# Side-chain replacements in a minibinder for a STAS/SEC14 domain-containing protein

The target is a STAS/SEC14 domain-containing protein from Sphingomonas.

Target sequence: MHKLINHNQERIIEVQLTGLCSMEEFRIFTDELRAAIASFPPGDQQPATLYDFTDATIQTQEVVAAMKALAEHPAMIHRRVAMYTEGVLARRQALRISENRENMRVFKSRVEAIEWLKTV

Starting binder sequence: MSERERAEYLLRQAAALLADYIDNPPEPEDREEARRIFRKTYGAAAEVVMDEEERRRVLERLERVLRGEKPSPRELAELLAALIAAYRRRAGQ

Predicted complex (target, then binder):
Amino acid sequence: MHKLINHNQERIIEVQLTGLCSMEEFRIFTDELRAAIASFPPGDQQPATLYDFTDATIQTQEVVAAMKALAEHPAMIHRRVAMYTEGVLARRQALRISENRENMRVFKSRVEAIEWLKTV
Amino acid sequence: MSERERAEYLLRQAAALLADYIDNPPEPEDREEARRIFRKTYGAAAEVVMDEEERRRVLERLERVLRGEKPSPRELAELLAALIAAYRRRAGQ
Repeated sequence: MHKLINHNQERIIEVQLTGLCSMEEFRIFTDELRAAIASFPPGDQQPATLYDFTDATIQTQEVVAAMKALAEHPAMIHRRVAMYTEGVLARRQALRISENRENMRVFKSRVEAIEWLKTV
Repeated sequence: MSERERAEYLLRQAAALLADYIDNPPEPEDREEARRIFRKTYGAAAEVVMDEEERRRVLERLERVLRGEKPSPRELAELLAALIAAYRRRAGQ
């Protein structure tokens, strides 16, 4: 299950993932993310994304590959993305998703992730 | 969520975890936490689909497999097959 929350003042799209994500759910999520990005007024930078993986389980290899491909897509590659999780295996999945991205980082806490997104 | 839907969900979670572990074994410093996660996730599925004696046997097998430096893909696949077989027996009434 996924939920998107727009933080319009901060220009951050928060994504909360709960449980195990199917490929169909992932496709729905990507459509919703695209719409959320488009909902922000034009600016020098696209809005950032904050992923909350606190209640997510370990994802299938197919979903991990799809999340990695999304992160590396030309339309997305310049966006700032922060992910946070407390679990060691979930953190390792997040690190694989972000391994080829400079503007994408993994944190152990929401506070650290938000602090990083707010820096330039 | 029905009992059947819950069992199917827990089986999918266990399968995703086992596949991830096979392809991306944890670093040595993370192994104890990884074993805890395996016990919790696999154990939850086993609790729903197996009786206590079968559950105990498969958890002992799981522990033995996880102590290895590189888990055998065959042994992990057999642990998943045990969950699926138990689910099918229960679903077949």

Every structure and outcome described here is a model prediction, not an experimental result.

## A to L at position 16, E to R at position 27

Replacing A with L at position 16 and E with R at position 27 may render the binder far less potent than the starting design, which remains the current lead. Binder A16, in helix 1, rests against target T60, and loop residue E27 forms a salt bridge with target R92. The candidate has no reliable bound structure. Crowding at T60 and repulsion from R92 are both plausible causes.

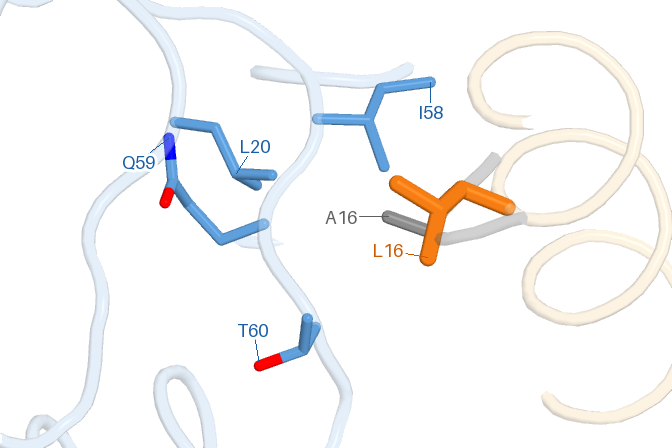
A to L at position 16 near target L20, I58, Q59 and T60, with the old side chain gray, the new one orange and target residues blue. Each close-up shows one of several predicted models, with close polar atoms joined by dashes; the discussion ignores those that don't recur across predictions.

## D to K at position 23

The model suggests that D to K at position 23 leaves affinity higher than before. In helix 1, D23 only grazes target Q61, whereas K23 packs against it, probably thanks to its longer reach. The gain comes even though binder E27 loses its salt bridge to target R92. This candidate becomes the current lead.

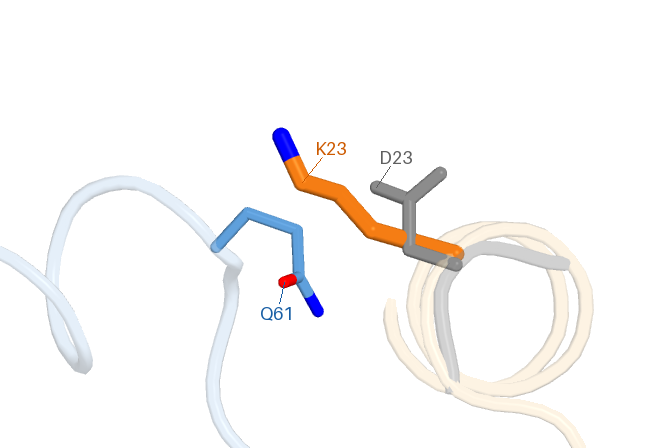
D to K at position 23 beside target Q61.

## N to E at position 24, I to L at position 37

With N to E at position 24 and I to L at position 37, the predicted interaction loses much of the current lead's strength. Binder N24, in the loop, lies against target R96, and I37, in helix 2, against target L89. The model cannot place the candidate convincingly. An acid near R96 and leucine for isoleucine both look reasonable, so the contacts leave the loss unexplained.

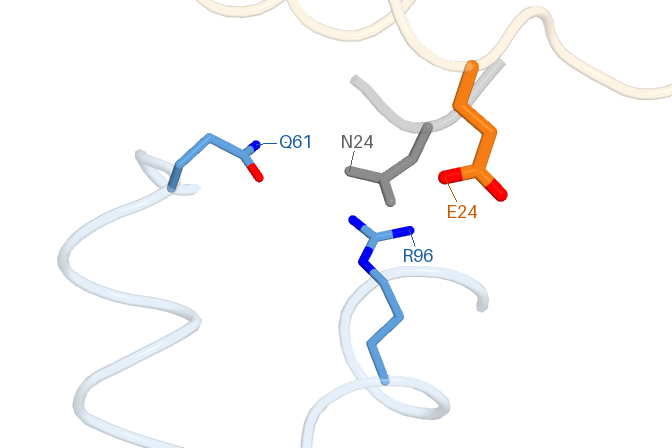
N to E at position 24, overlaid on the earlier pose, near target Q61 and R96.

## E to Q at position 33, I to V at position 37

If E to Q at position 33 and I to V at position 37 are applied, binding is expected to fall sharply. Binder E33, in helix 2, packs against target V88 and hydrogen-bonds to its backbone. Glutamine removes the charge from that bond, while valine shortens the reach toward target L89. Either could explain why no dependable pose emerges.

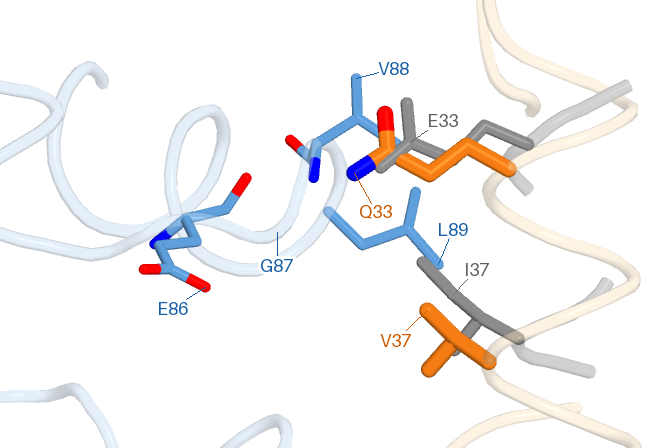
E to Q at position 33 and I to V at position 37, overlaid on the earlier pose, near target E86, G87, V88 and L89.

## I to M at position 37

The binder with I to M at position 37 is a predicted hit comparable to the current lead. M37 keeps the contact with target L89 and also reaches target I58. A flexible nonpolar chain seems to suit this hydrophobic patch, but the added contact brings no clear benefit, and I37 stays.

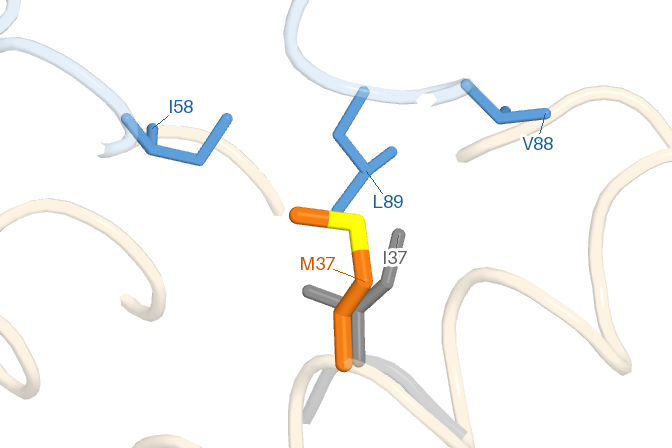
I to M at position 37 near target I58, V88 and L89.

## D to E at position 30, E to D at position 33

D to E at position 30 with E to D at position 33 appears to impair modelled binding severely. In the current lead, both helix 2 acids touch target V88, with D30 also forming a salt bridge to target R92 and E33 bonding to the V88 backbone. The candidate preserves the charges yet has no credible pose, suggesting that length matters at one or both positions.

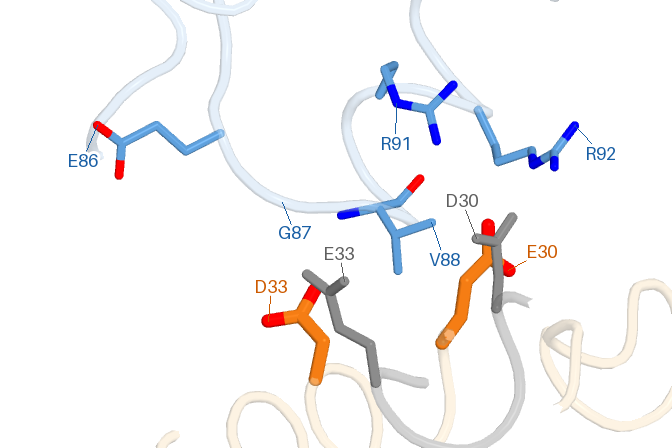
D to E at position 30 and E to D at position 33, overlaid on the earlier pose, near target E86, G87, V88, R91 and R92.

## D to N at position 30

D to N at position 30 may render the binder much less potent than the current lead, and the model finds no trustworthy complex. Asparagine is about the size of aspartate but cannot form the salt bridge with target R92. Since nothing else changes, the negative charge is probably what matters.

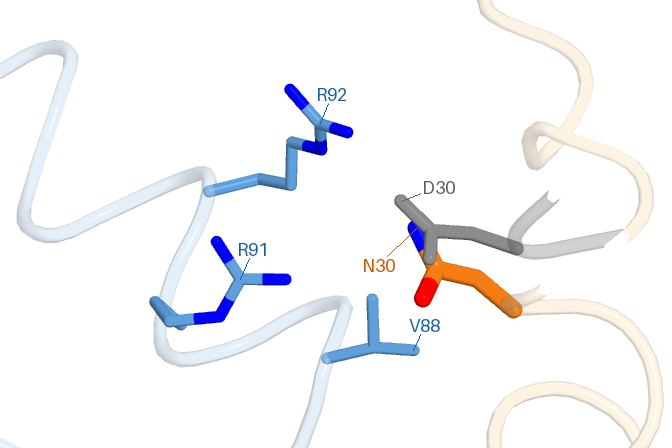
D to N at position 30, overlaid on the earlier pose, near target V88, R91 and R92.

## P to F at position 26

The model suggests that P to F at position 26 leaves affinity far lower than before. Binder P26 only brushes target L89, so lost contact hardly explains why the pose becomes uncertain. Proline may instead hold the loop in shape, or the aromatic ring may not fit.

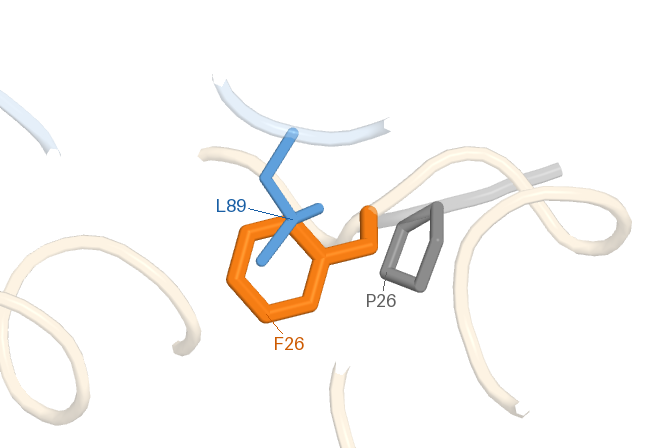
P to F at position 26, overlaid on the earlier pose, near target L89.

## R to Y at position 12

The interaction made by the R to Y variant at position 12 is predicted to lose strength against the current lead. In helix 1, R12 scarcely meets target L20, while Y12 packs against both L20 and T60. These contacts do not account for the decline, and they show that more packing need not improve a design.

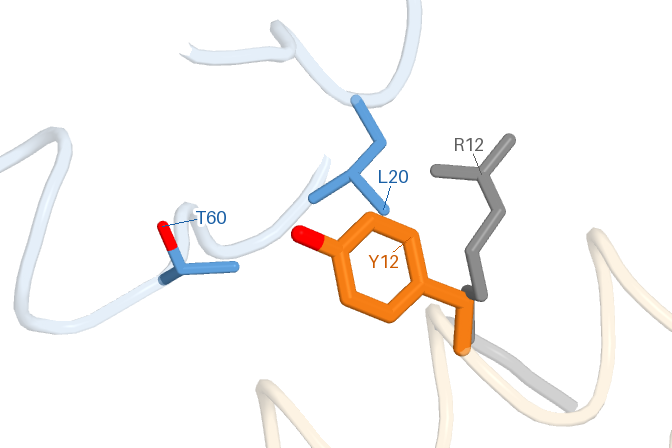
R to Y at position 12 near target L20 and T60.

## Q to N at position 13, E to L at position 33

If Q to N at position 13 and E to L at position 33 are applied, predicted binding drops steeply, with no convincing pose. Binder Q13, in helix 1, makes only marginal contact with target L20 and T57. Leucine cannot reproduce the hydrogen bond from the E33 side chain to the target V88 backbone, making it the likelier cause, though the pairing prevents a firm assignment.

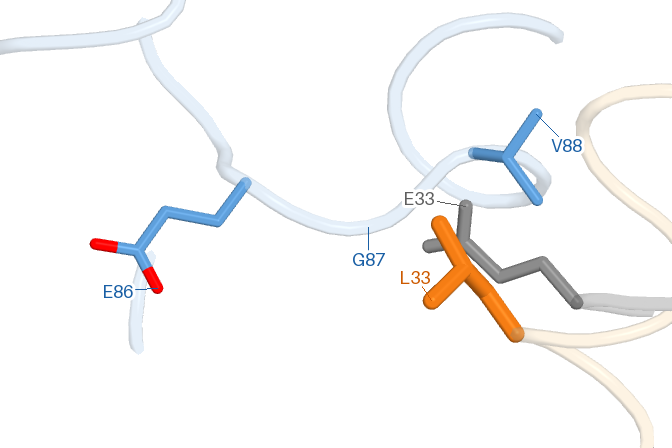
E to L at position 33, overlaid on the earlier pose, near target E86, G87 and V88.

## E to D at position 27

The binder with E to D at position 27 is a much weaker predicted hit than the current lead, where E27 lies against target R92 without a salt bridge. Aspartate keeps the charge, but the model can no longer dock the binder reliably. The shorter chain may lose that packing or alter the loop's shape.

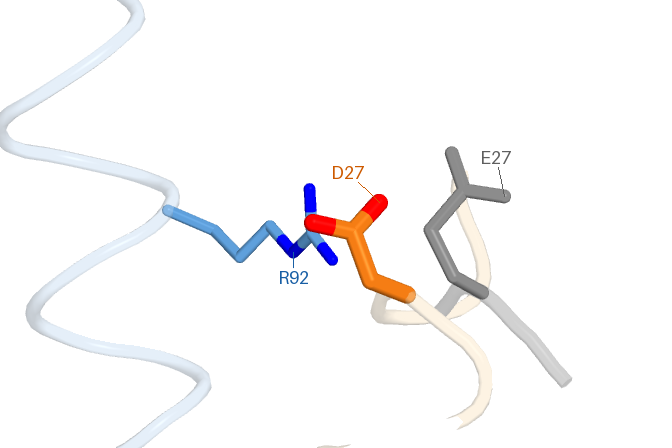
E to D at position 27, overlaid on the earlier pose, near target R92.

## L to R at position 17, E to G at position 33

L to R at position 17 with E to G at position 33 appears to impair computed binding heavily, leaving no believable complex. Binder L17, in helix 1, touches target I58, a nonpolar partner poorly suited to arginine. Glycine removes the side chain that engages target V88 and may also loosen helix 2. Either replacement could be responsible.

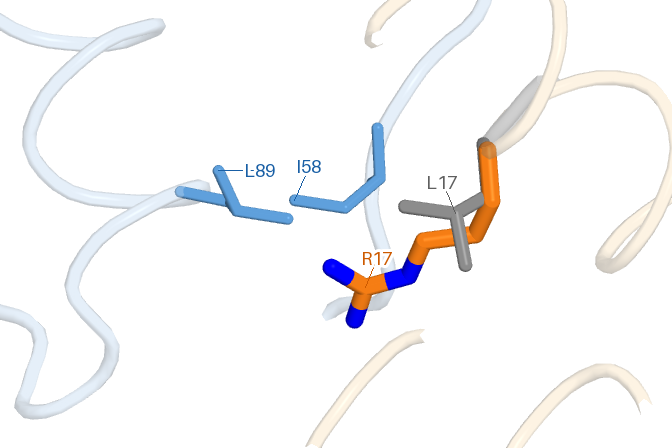
L to R at position 17, overlaid on the earlier pose, near target I58 and L89.

## Y to E at position 9, A to V at position 34

Y to E at position 9 with A to V at position 34 may render the binder less potent than the current lead. In helix 1, Y9 packs on target L20 and hydrogen-bonds to its backbone, whereas E9 has no lasting contact. In helix 2, V34 only skims target L89, which the smaller A34 sits against.

The binder also shifts. Its L17 gains contact with target L20 and T60, and its D20 with T60. Meanwhile, binder A16 leaves T60, and D20 loses its packing on target I58 and its hydrogen bond to Q61. Either a lost anchor or extra bulk could drive this movement.

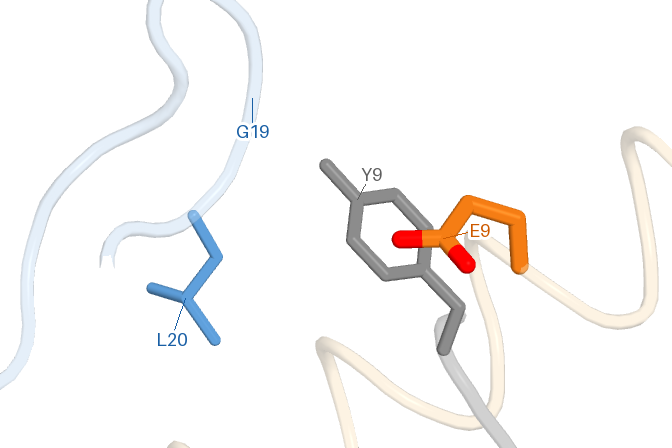
Y to E at position 9 near target G19 and L20.

## A to R at position 16

The model suggests that A to R at position 16 leaves affinity far below that of the current lead, with the binder's placement unresolved. The methyl group of A16 sits against target T60. Together with the earlier leucine candidate, this suggests a space too tight for a large side chain.

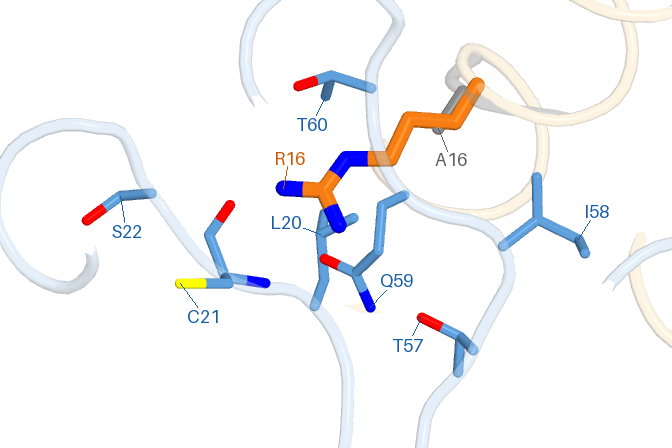
A to R at position 16, overlaid on the earlier pose, near target L20, T57, I58, Q59 and T60.

## N to D at position 24

The interaction made by the N to D variant at position 24 loses a great deal of predicted strength. Binder N24 touches target R96, which might seem to invite an acid, yet no reliable pose results, as with the earlier glutamate candidate. The contacts give no explanation, although extra negative charge might disturb the already acidic binder loop.

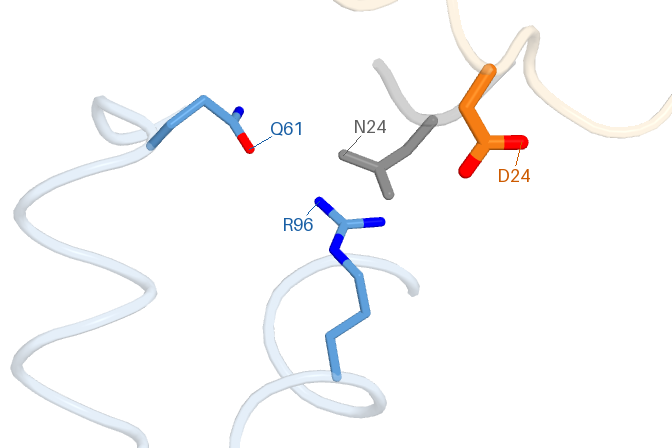
N to D at position 24, overlaid on the earlier pose, near target Q61 and R96.

## D to E at position 20, N to Y at position 24

If D to E at position 20 and N to Y at position 24 are applied, binding is predicted to go up. In helix 1, E20 keeps everything D20 does: packing on target I58 and Q93, hydrogen bonds to Q61 and Q93, and a salt bridge with R96. Y24 still lies against R96, and its backbone now hydrogen-bonds to target R92.

An aromatic ring offers arginine a broad surface, and glutamate may reach its partners more comfortably, but their contributions cannot be separated. Both carry forward in the new current lead.

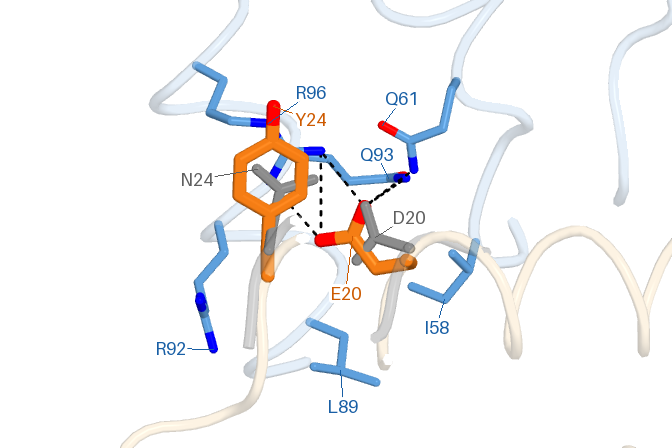
D to E at position 20 and N to Y at position 24 near target I58, Q61, L89, R92, Q93 and R96.

## D to E at position 30, Y to F at position 42

The binder with D to E at position 30 and Y to F at position 42 is a stronger predicted hit and becomes the current lead. Just before this change, D30 touches target V88 but no longer bridges to R92. E30 does both. Position 42, in helix 2, has no persistent target contact with either ring. Elsewhere, binder Y24 gains contact with target Q61, and L17 loses its packing on target I58.

The restored salt bridge is a plausible cause, though F42 could help indirectly. The earlier loss with E30 may therefore reflect the accompanying D33 or the different background.

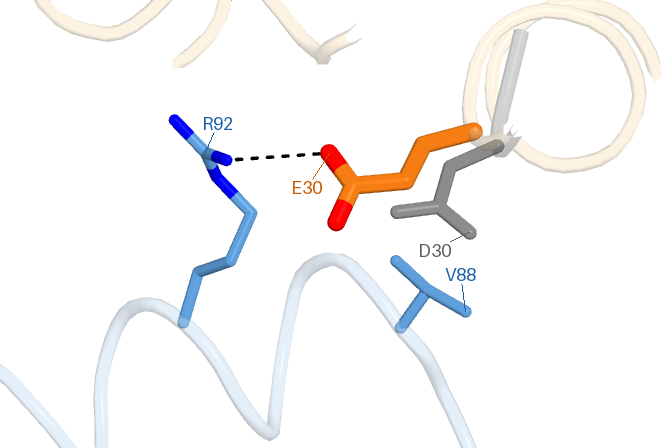
D to E at position 30 near target V88 and R92.

## Y to E at position 9, R to A at position 12

Y to E at position 9 with R to A at position 12 appears to have essentially no effect on modelled binding, so neither is kept. E9 gives up the tyrosine's packing and hydrogen bond at target L20, which A12, like R12, only grazes. Binder Q13 gains contact with target T57, while Y24 leaves target Q61. Y9 thus seems dispensable here, hinting that V34 or the older background contributes to the earlier loss with E9.

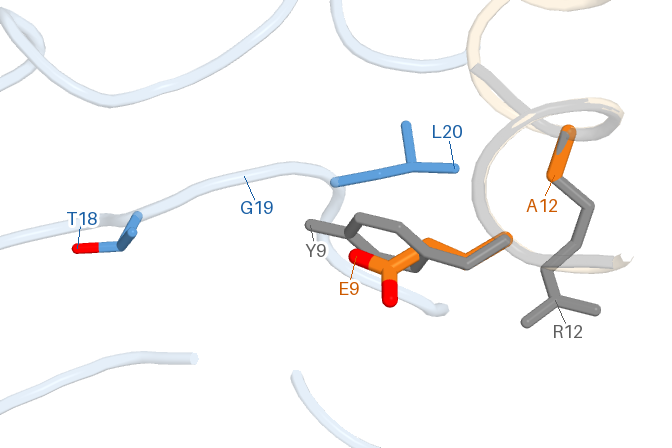
Y to E at position 9 and R to A at position 12 near target T18, G19 and L20.

## The best design

The best design carries D to E at positions 20 and 30, D to K at position 23, N to Y at position 24 and Y to F at position 42. It is predicted to bind far better than the starting design, with a confidently modelled interface.

Final binder sequence: MSERERAEYLLRQAAALLAEYIKYPPEPEEREEARRIFRKTFGAAAEVVMDEEERRRVLERLERVLRGEKPSPRELAELLAALIAAYRRRAGQ

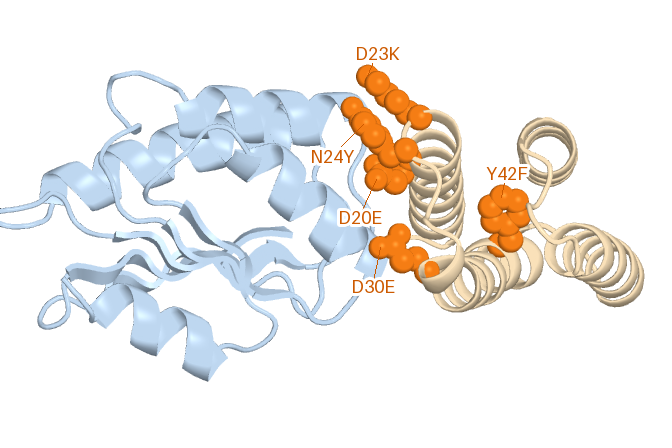
The final complex, with the target pale blue, the binder pale orange and side chains that differ from the start as orange spheres.

## What this target wants from a binder

The predictions favor acids at three binder positions. E20 engages target I58, Q61, Q93 and R96. E30 pairs with target R92 and touches V88. E33 packs on target G87 and V88 and bonds to the V88 backbone. Every candidate that replaces E33 fares much worse, although each carries a second replacement.

Between the helices, the predictions favor Y24 against target Q61 and R96, the P25 backbone bonded to target R92, and keeping P26 and E27. Nearby, lysine is preferred to aspartate at position 23. They also favor a small residue at position 16 against target T60 and a nonpolar I or M at position 37 against target L89. Binder Y9 and Q13 cover target L20, though Y9 seems less essential.

The predictions argue against bulk at position 16, acids at position 24, a neutral amide at position 30, and Y12, F26 or D27. Neither an added contact nor a nearby opposite charge is enough to ensure better predicted binding.